# Changing a minibinder against a MazG domain protein

Our target was a MazG nucleotide pyrophosphohydrolase domain-containing protein from Eubacteriales.

Target sequence: MRKELVITGKNTKKILEHYGEESQAFKTIEELAELQRAIARMDLDNIHEEIADVLIMISQLINFKGIDKDKITDLIEYKVNRQLKRIDASR

Starting minibinder: VSVDDILNGSDLKKAVKAIKKAKTGEDAMDVFYDFVKGIVKAYRKIVATGDDSPENRRKRRRLFRVLVRGYRRLFRLILRRFPALRRIFARLL

Here is the predicted structure of the unmutated complex.
């Protein structure tokens, strides 16, 4: 049985509703900087923590006013498939 | 760091100077991280006052613009100075 990375929008939506979009935009940028620092240090334990933090913030961003989750899903599918085609063509 | 130092650009100038003097990429990334964290802390101090005046809303928007602009400028500077870091982040593409 394979585990997929899962973040439920229900709980993170509550967090967004509590703090507001402005606060969570600032926090998102802070967490991105923390992840970048962890990567630059190649600190695997810290990288795990900061990936989780960033994913929690992204799950909130997708619920910002004006964000279209269906469009994001379509873009993910398109970009992943494009990369897979590039890999197949390079064999 | 104070809101005034962020908004008048002196905080960013200090960060640029410190990154130019940094001996390692790790030290430079610490300066970069501290710059980001300092602006978020200044934002939280404004929020904590409870003052939702047009003036304080303008300050919060200005803080965000400085944060985004400074983030981009400082990170680009770090990658220019430290090729090993540039190679790490290029591989993520």
């Amino acid at each position: 049985m394979r585990k997929e990375l899962v973040i439920t929008g229900k709980n993170t939506k509550k967090i967004l509703e509590h703090y507001g979009e402005e606060s969570q935009a600032f926090k998102t940028i802070e967490e991105l900087a923390e992840l970048q620092r962890a990567i630059a240090r190649m600190d695997l334990d810290n990288i795990h923590e900061e990936i989780a933090d960033v994913l929690i913030m992204i799950s909130q961003l997708i619920n910002f006013k004006g964000i279209d989750k269906d469009k994001i899903t379509d873009l993910i599918e398109y970009k992943v498939n494009r990369q897979l085609k590039r890999i197949d063509a390079s064999r | 760091v104070s809101v005034d130092d962020i908004l008048n650009g002196s905080d960013l100038k200090k960060a640029v100077k410190a990154i130019k003097k940094a001996k390692t990429g790790e030290d430079a990334m610490d300066v970069f991280y501290d710059f980001v964290k300092g602006i978020v802390k200044a934002y939280r101090k404004i929020v904590a006052t409870g003052d939702d005046s047009p003036e304080n809303r303008r300050k919060r928007r200005r803080l965000f613009r400085v944060l985004v602009r400074g983030y981009r400028r400082l990170f680009r500077l770090i990658l220019r100075r430290f090729p090993a870091l540039r190679r790490i982040f290029a591989r993520l593409l």

All structures and binding outcomes here were computed, and none was measured in an experiment.

## 1. Met29Glu and Leu67Phe

We began with binder Met29, on helix 3, which lay against target Gln36, Arg37 and Ala40, and binder Leu67, on helix 4, which touched target Phe26 and Ile29. Introduced together, Met29Glu and Leu67Phe greatly impaired predicted binding.

The phenylalanine kept both partners, while the glutamate lost Arg37. A charge in a packed site or a crowding ring may have been responsible.

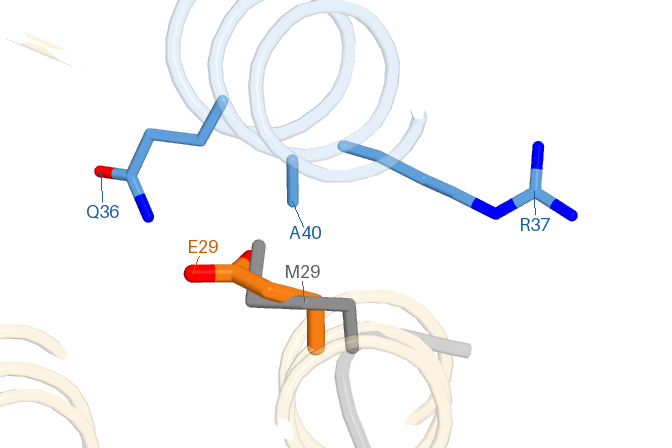
Met29Glu beside target Gln36, Arg37 and Ala40, with the old side chain gray, the new one orange and target residues blue. Here and below, any dashes link polar atoms that lie close in one sampled model; the text goes by what most predictions agree on, which may be fewer bonds.

## 2. Val36Ile and Leu67Asn

Next came Val36Ile, on helix 3, where the valine met target Ile29, Glu30 and Ala33, along with Leu67Asn beside target Phe26 and Ile29. Set against the starting design, this variant's computed affinity came out far behind.

The isoleucine retained all three neighbors, and the asparagine only Ile29. A polar amide probably suited that hydrophobic patch poorly, although the bulkier isoleucine could have contributed.

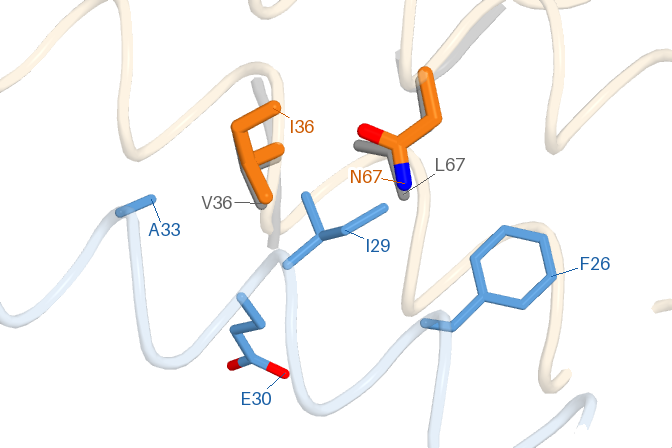
Val36Ile and Leu67Asn with target Phe26, Ile29, Glu30 and Ala33.

## 3. Tyr33Val

Binder Tyr33, on helix 3, rested on target Ala33, Glu34 and Arg37 and hydrogen-bonded to Glu34. With Tyr33Val, the complex was predicted to form more readily, and this became the working design.

The valine still touched Ala33 and Arg37, and binder Lys37 now reached target Glu30 and formed a salt bridge with Glu34. Removing the ring may have cleared the lysine's path to those acidic residues.

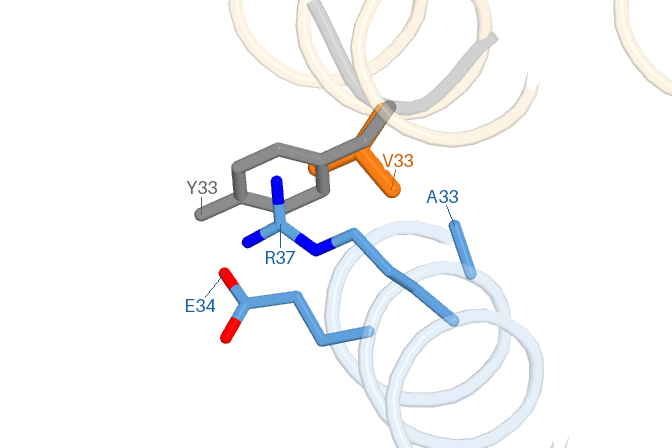
Tyr33Val with target Ala33, Glu34 and Arg37.

## 4. Val68Trp and Phe89Arg

Binder Val68, on helix 4, only grazed target Ile29, whereas binder Phe89, on helix 5, covered target Gln36, Ile39 and Ala40. Introducing Val68Trp and Phe89Arg severely weakened modelled binding.

Neither new side chain held a lasting contact with the target. Losing the phenylalanine's packing was a likely cause, though the tryptophan's effect could not be separated.

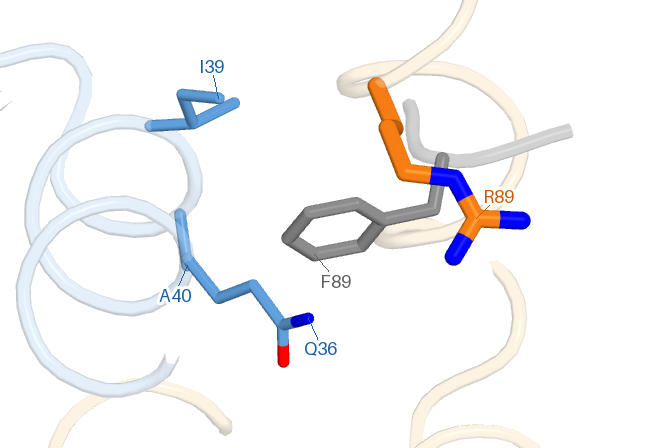
Phe89Arg with target Gln36, Ile39 and Ala40.

## 5. Phe32Leu

Back on helix 3, binder Phe32 sat against target Ala33. The predicted affinity of the Phe32Leu variant fell behind that of the working design.

The leucine lost Ala33 and merely brushed target Gln36. Alanine protrudes very little from a helix, so reaching it from here may have required an aromatic ring.

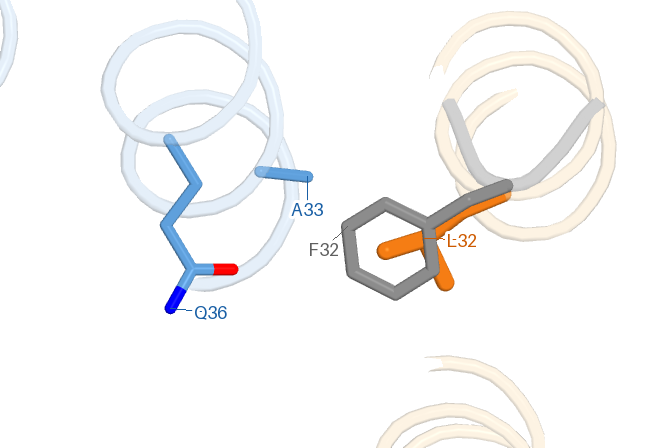
Phe32Leu with target Ala33 and Gln36.

## 6. Leu85Phe and Phe89Glu

On binder helix 5, Leu85 and Phe89 shared target Ala40, with Phe89 also meeting target Gln36 and Ile39. After Leu85Phe and Phe89Glu, the complex was expected to form far less readily.

The new phenylalanine stayed on Ala40, but the glutamate found no stable partner. Both charges had now lost the contacts at position 89, suggesting a need for hydrophobic packing, though neither was tested alone.

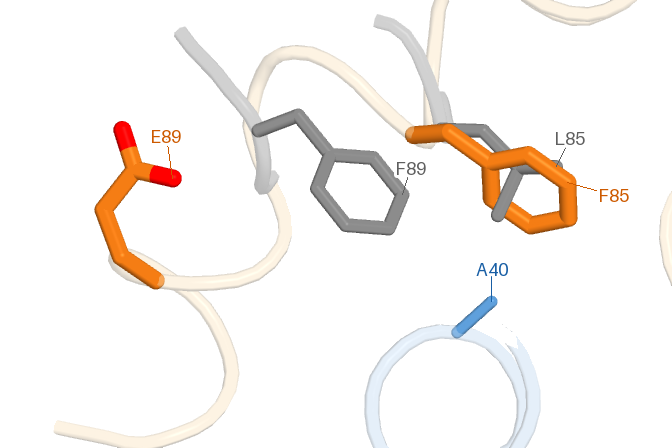
Leu85Phe and Phe89Glu near target Ala40, with the old binder laid onto the new pose.

## 7. Val68Leu

We returned to binder Val68, at the fringe of target Ile29. Introduced alone, Val68Leu had essentially no effect on predicted binding, and the valine stayed.

The longer leucine did settle against Ile29. Apparently that added little, perhaps because several binder residues already surrounded it.

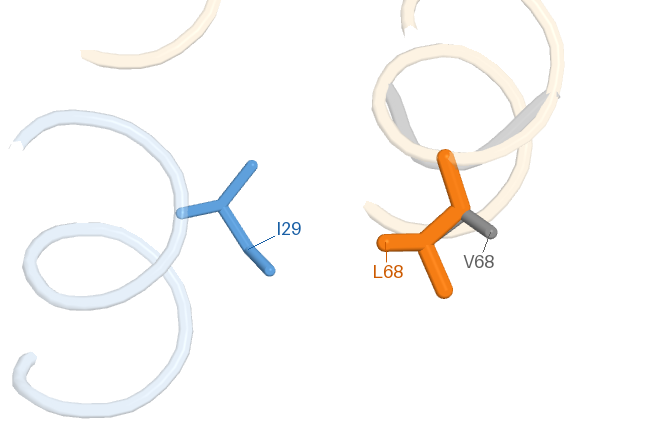
Val68Leu with target Ile29.

## 8. Tyr43Leu

Binder Tyr43, on helix 3, lay across target Glu22, Ser23 and Phe26, hydrogen-bonding to Glu22 and the Ser23 backbone. Against the working design, the computed affinity of Tyr43Leu came out far behind.

The leucine touched only Phe26, and binder Leu63 and Phe64 each lost a contact. New hydrogen bonds from binder Arg44 to target Ser23 and Gln24 seemingly could not replace the tyrosine's ring and hydroxyl.

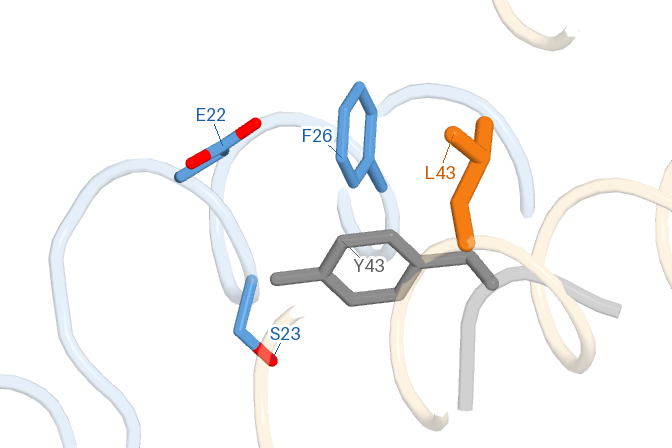
Tyr43Leu with target Glu22, Ser23 and Phe26.

## 9. Tyr71Arg and Ile88Val

Binder Tyr71, on helix 4, contacted target Ile29, Ala33 and Gln36, with hydrogen bonds to Gln36 and the Ala33 backbone. Binder Ile88, on helix 5, skimmed target Ile39 and Met42. With Tyr71Arg and Ile88Val, the complex was predicted to form about as readily, and neither change was kept.

The arginine leaned on target Leu32 and preserved the Gln36 hydrogen bond, which may have offset the lost packing. The valine remained peripheral.

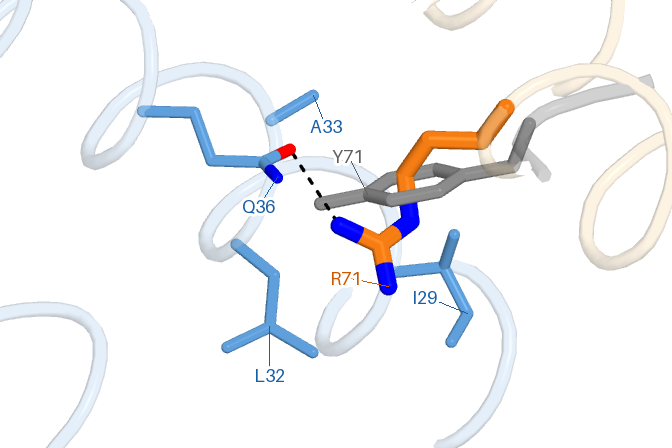
Tyr71Arg with target Ile29, Leu32, Ala33 and Gln36.

## 10. Leu67Val

Binder Leu67, against target Phe26 and Ile29, was now changed by itself. Leu67Val left modelled binding about the same and was not carried forward.

The valine touched only Ile29, just as asparagine had. Losing Phe26 was therefore unlikely to explain variant 2, which pointed instead to polarity or the accompanying Val36Ile.

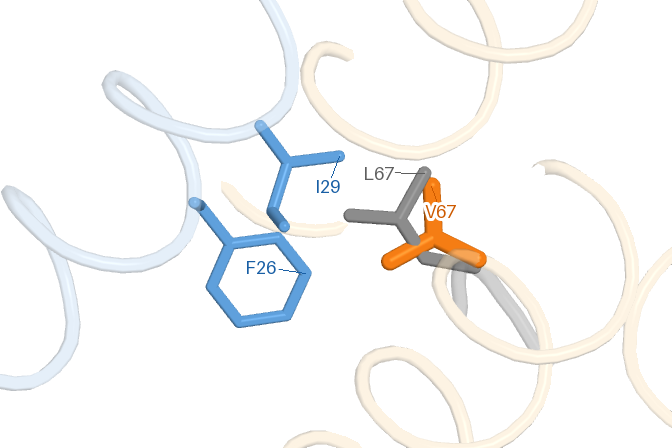
Leu67Val with target Phe26 and Ile29.

## 11. Tyr43Asp and Phe64Leu

Here Tyr43Asp replaced the tyrosine bonded to target Glu22 and Ser23, while Phe64Leu replaced a helix 4 ring lying on target Ala25, Phe26 and Ile29. This variant trailed the working design in predicted affinity.

Both new residues reached only Phe26. Reduced packing, lost hydrogen bonds and a negative charge near Glu22 were all plausible costs.

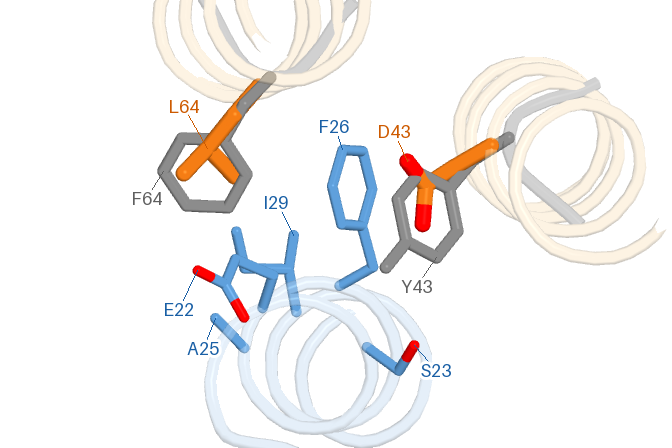
Tyr43Asp and Phe64Leu with target Glu22, Ser23, Ala25, Phe26 and Ile29.

## 12. Arg60Ile

Binder Arg60, on helix 4, lay along target Glu22 and formed a salt bridge with it. After Arg60Ile, the complex was expected to form about as readily, and the arginine was retained.

The isoleucine touched both Glu22 and target Phe26. Either hydrophobic contact made up for the salt bridge, or the bridge had been worth little.

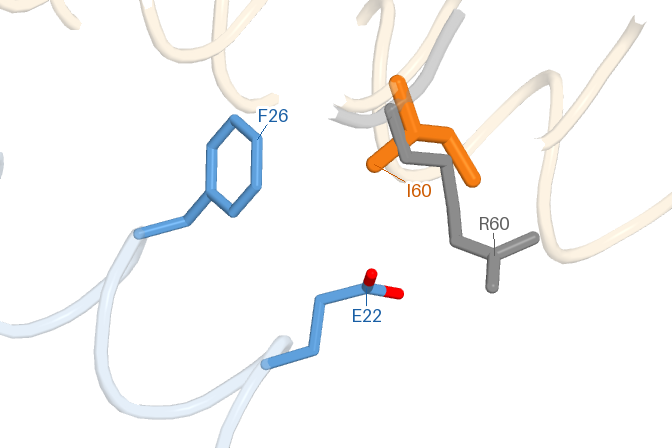
Arg60Ile with target Glu22 and Phe26.

## 13. Phe32Glu and Tyr43Asn

Two binder rings changed together: Phe32, on target Ala33, and Tyr43, on target Glu22, Ser23 and Phe26. Introducing Phe32Glu and Tyr43Asn sharply impaired computed binding.

The glutamate made only glancing contact with target Gln36, and the asparagine kept just Phe26. Polar groups alone were apparently insufficient without the reach of the rings.

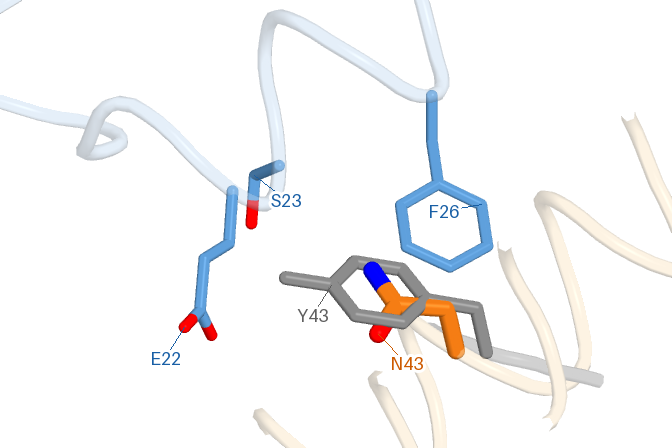
Tyr43Asn with target Glu22, Ser23 and Phe26.

## 14. Phe32Tyr and Tyr71Phe

Phe32Tyr added a hydroxyl to the ring on target Ala33, while Tyr71Phe removed the one bonded to target Gln36 and the Ala33 backbone. This variant's predicted affinity came out ahead, and both changes joined Tyr33Val in the working design.

Binder Tyr32 kept Ala33 and took over hydrogen bonding to Gln36, while binder Phe71 lay against target Ile29, Leu32 and Ala33. The exchange may have matched each ring better to its surroundings, but neither change could be credited alone.

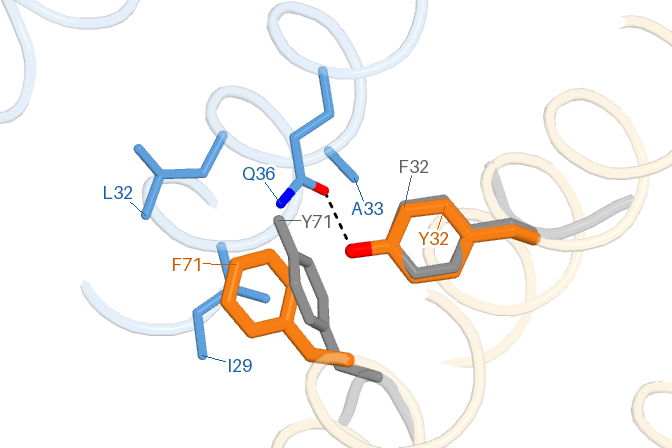
Phe32Tyr and Tyr71Phe with target Ile29, Leu32, Ala33 and Gln36.

## 15. Phe75Leu

Further along helix 4, binder Phe75 touched only target Gln36. With Phe75Leu, the complex was predicted to form much less readily than with the new working design.

The leucine scarcely reached Gln36. Binder Tyr32 also stopped packing against it, and binder Phe71 lost target Leu32 and Ala33, so Phe75 had probably been bracing its neighbors.

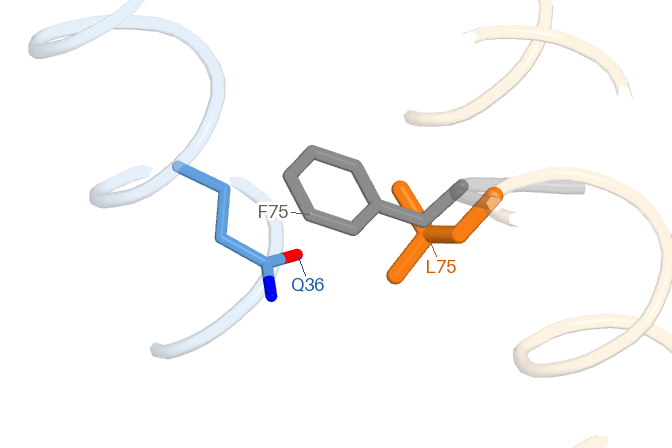
Phe75Leu with target Gln36.

## 16. Arg60Asp

Arg60Asp reversed the charge of the binder residue paired with target Glu22. In the working design, this change greatly impaired predicted binding.

No reliable bound arrangement emerged, so contacts could not be assigned. Since isoleucine had been tolerated earlier, repulsion from Glu22 was a likelier cause than simply losing the salt bridge.

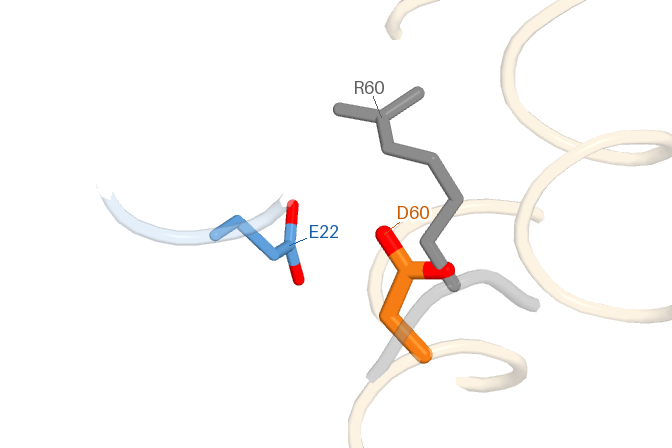
Arg60Asp with target Glu22.

## 17. Tyr43Met

Tyr43Met put a flexible, nonpolar chain in place of the ring spanning target Glu22, Ser23 and Phe26. Its modelled affinity came out far behind the working design's.

The binder's placement was too uncertain for contacts to explain this. Still, every replacement here had lacked tyrosine's combination of a broad ring and a distant hydroxyl, which the site appeared to favor.

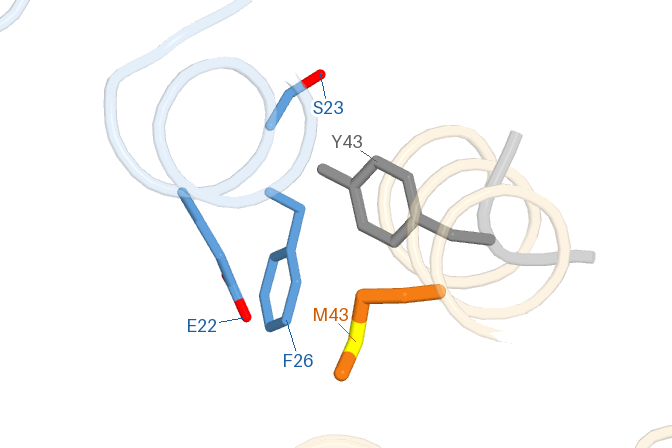
Tyr43Met with target Glu22, Ser23 and Phe26.

## The resulting design and what the predictions favored

The best design was variant 14, carrying Phe32Tyr, Tyr33Val and Tyr71Phe. Its predicted binding was far better than the starting design's.

Final sequence: VSVDDILNGSDLKKAVKAIKKAKTGEDAMDVYVDFVKGIVKAYRKIVATGDDSPENRRKRRRLFRVLVRGFRRLFRLILRRFPALRRIFARLL

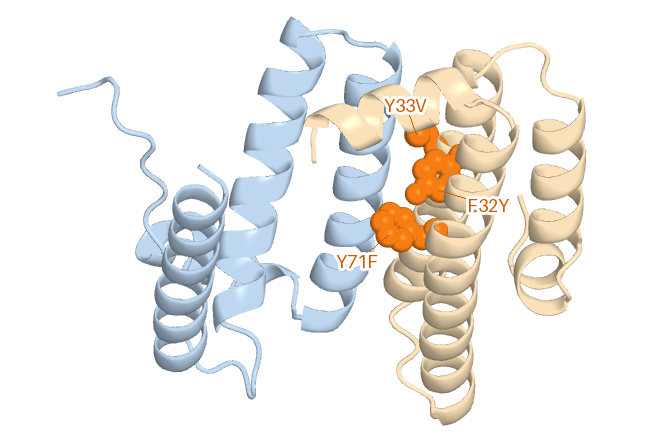
The final complex, with the target pale blue, the binder pale orange and the changed side chains as orange spheres.

So what did this target want? Around target Phe26, Ile29 and Ala33, the predictions favored hydrophobic cover, supplied by binder residues including Val36, Phe64 and Leu67. Binder Tyr43 appeared to anchor one end, at target Glu22 and Ser23, and binder Phe89 the other, at target Ile39 and Ala40. Between them, the binder's Tyr32, Phe71 and Phe75 formed the preferred aromatic group, with a hydrogen bond to target Gln36. A compact valine was favored at binder position 33, flanked by salt bridges from binder Lys37 to target Glu30 and Glu34, and from binder Asp30, never varied, to target Arg37 and Arg41.

Within the binder, the predictions tolerated isoleucine at 60, valine at 67 and leucine at 68. They argued against replacing Tyr43, trading the rings at 32 or 75 for leucine, or putting a negative charge at 60. Less certainly, because those changes came in pairs, they disfavored a charge at 89, an acid at 29 and a polar side chain at 67.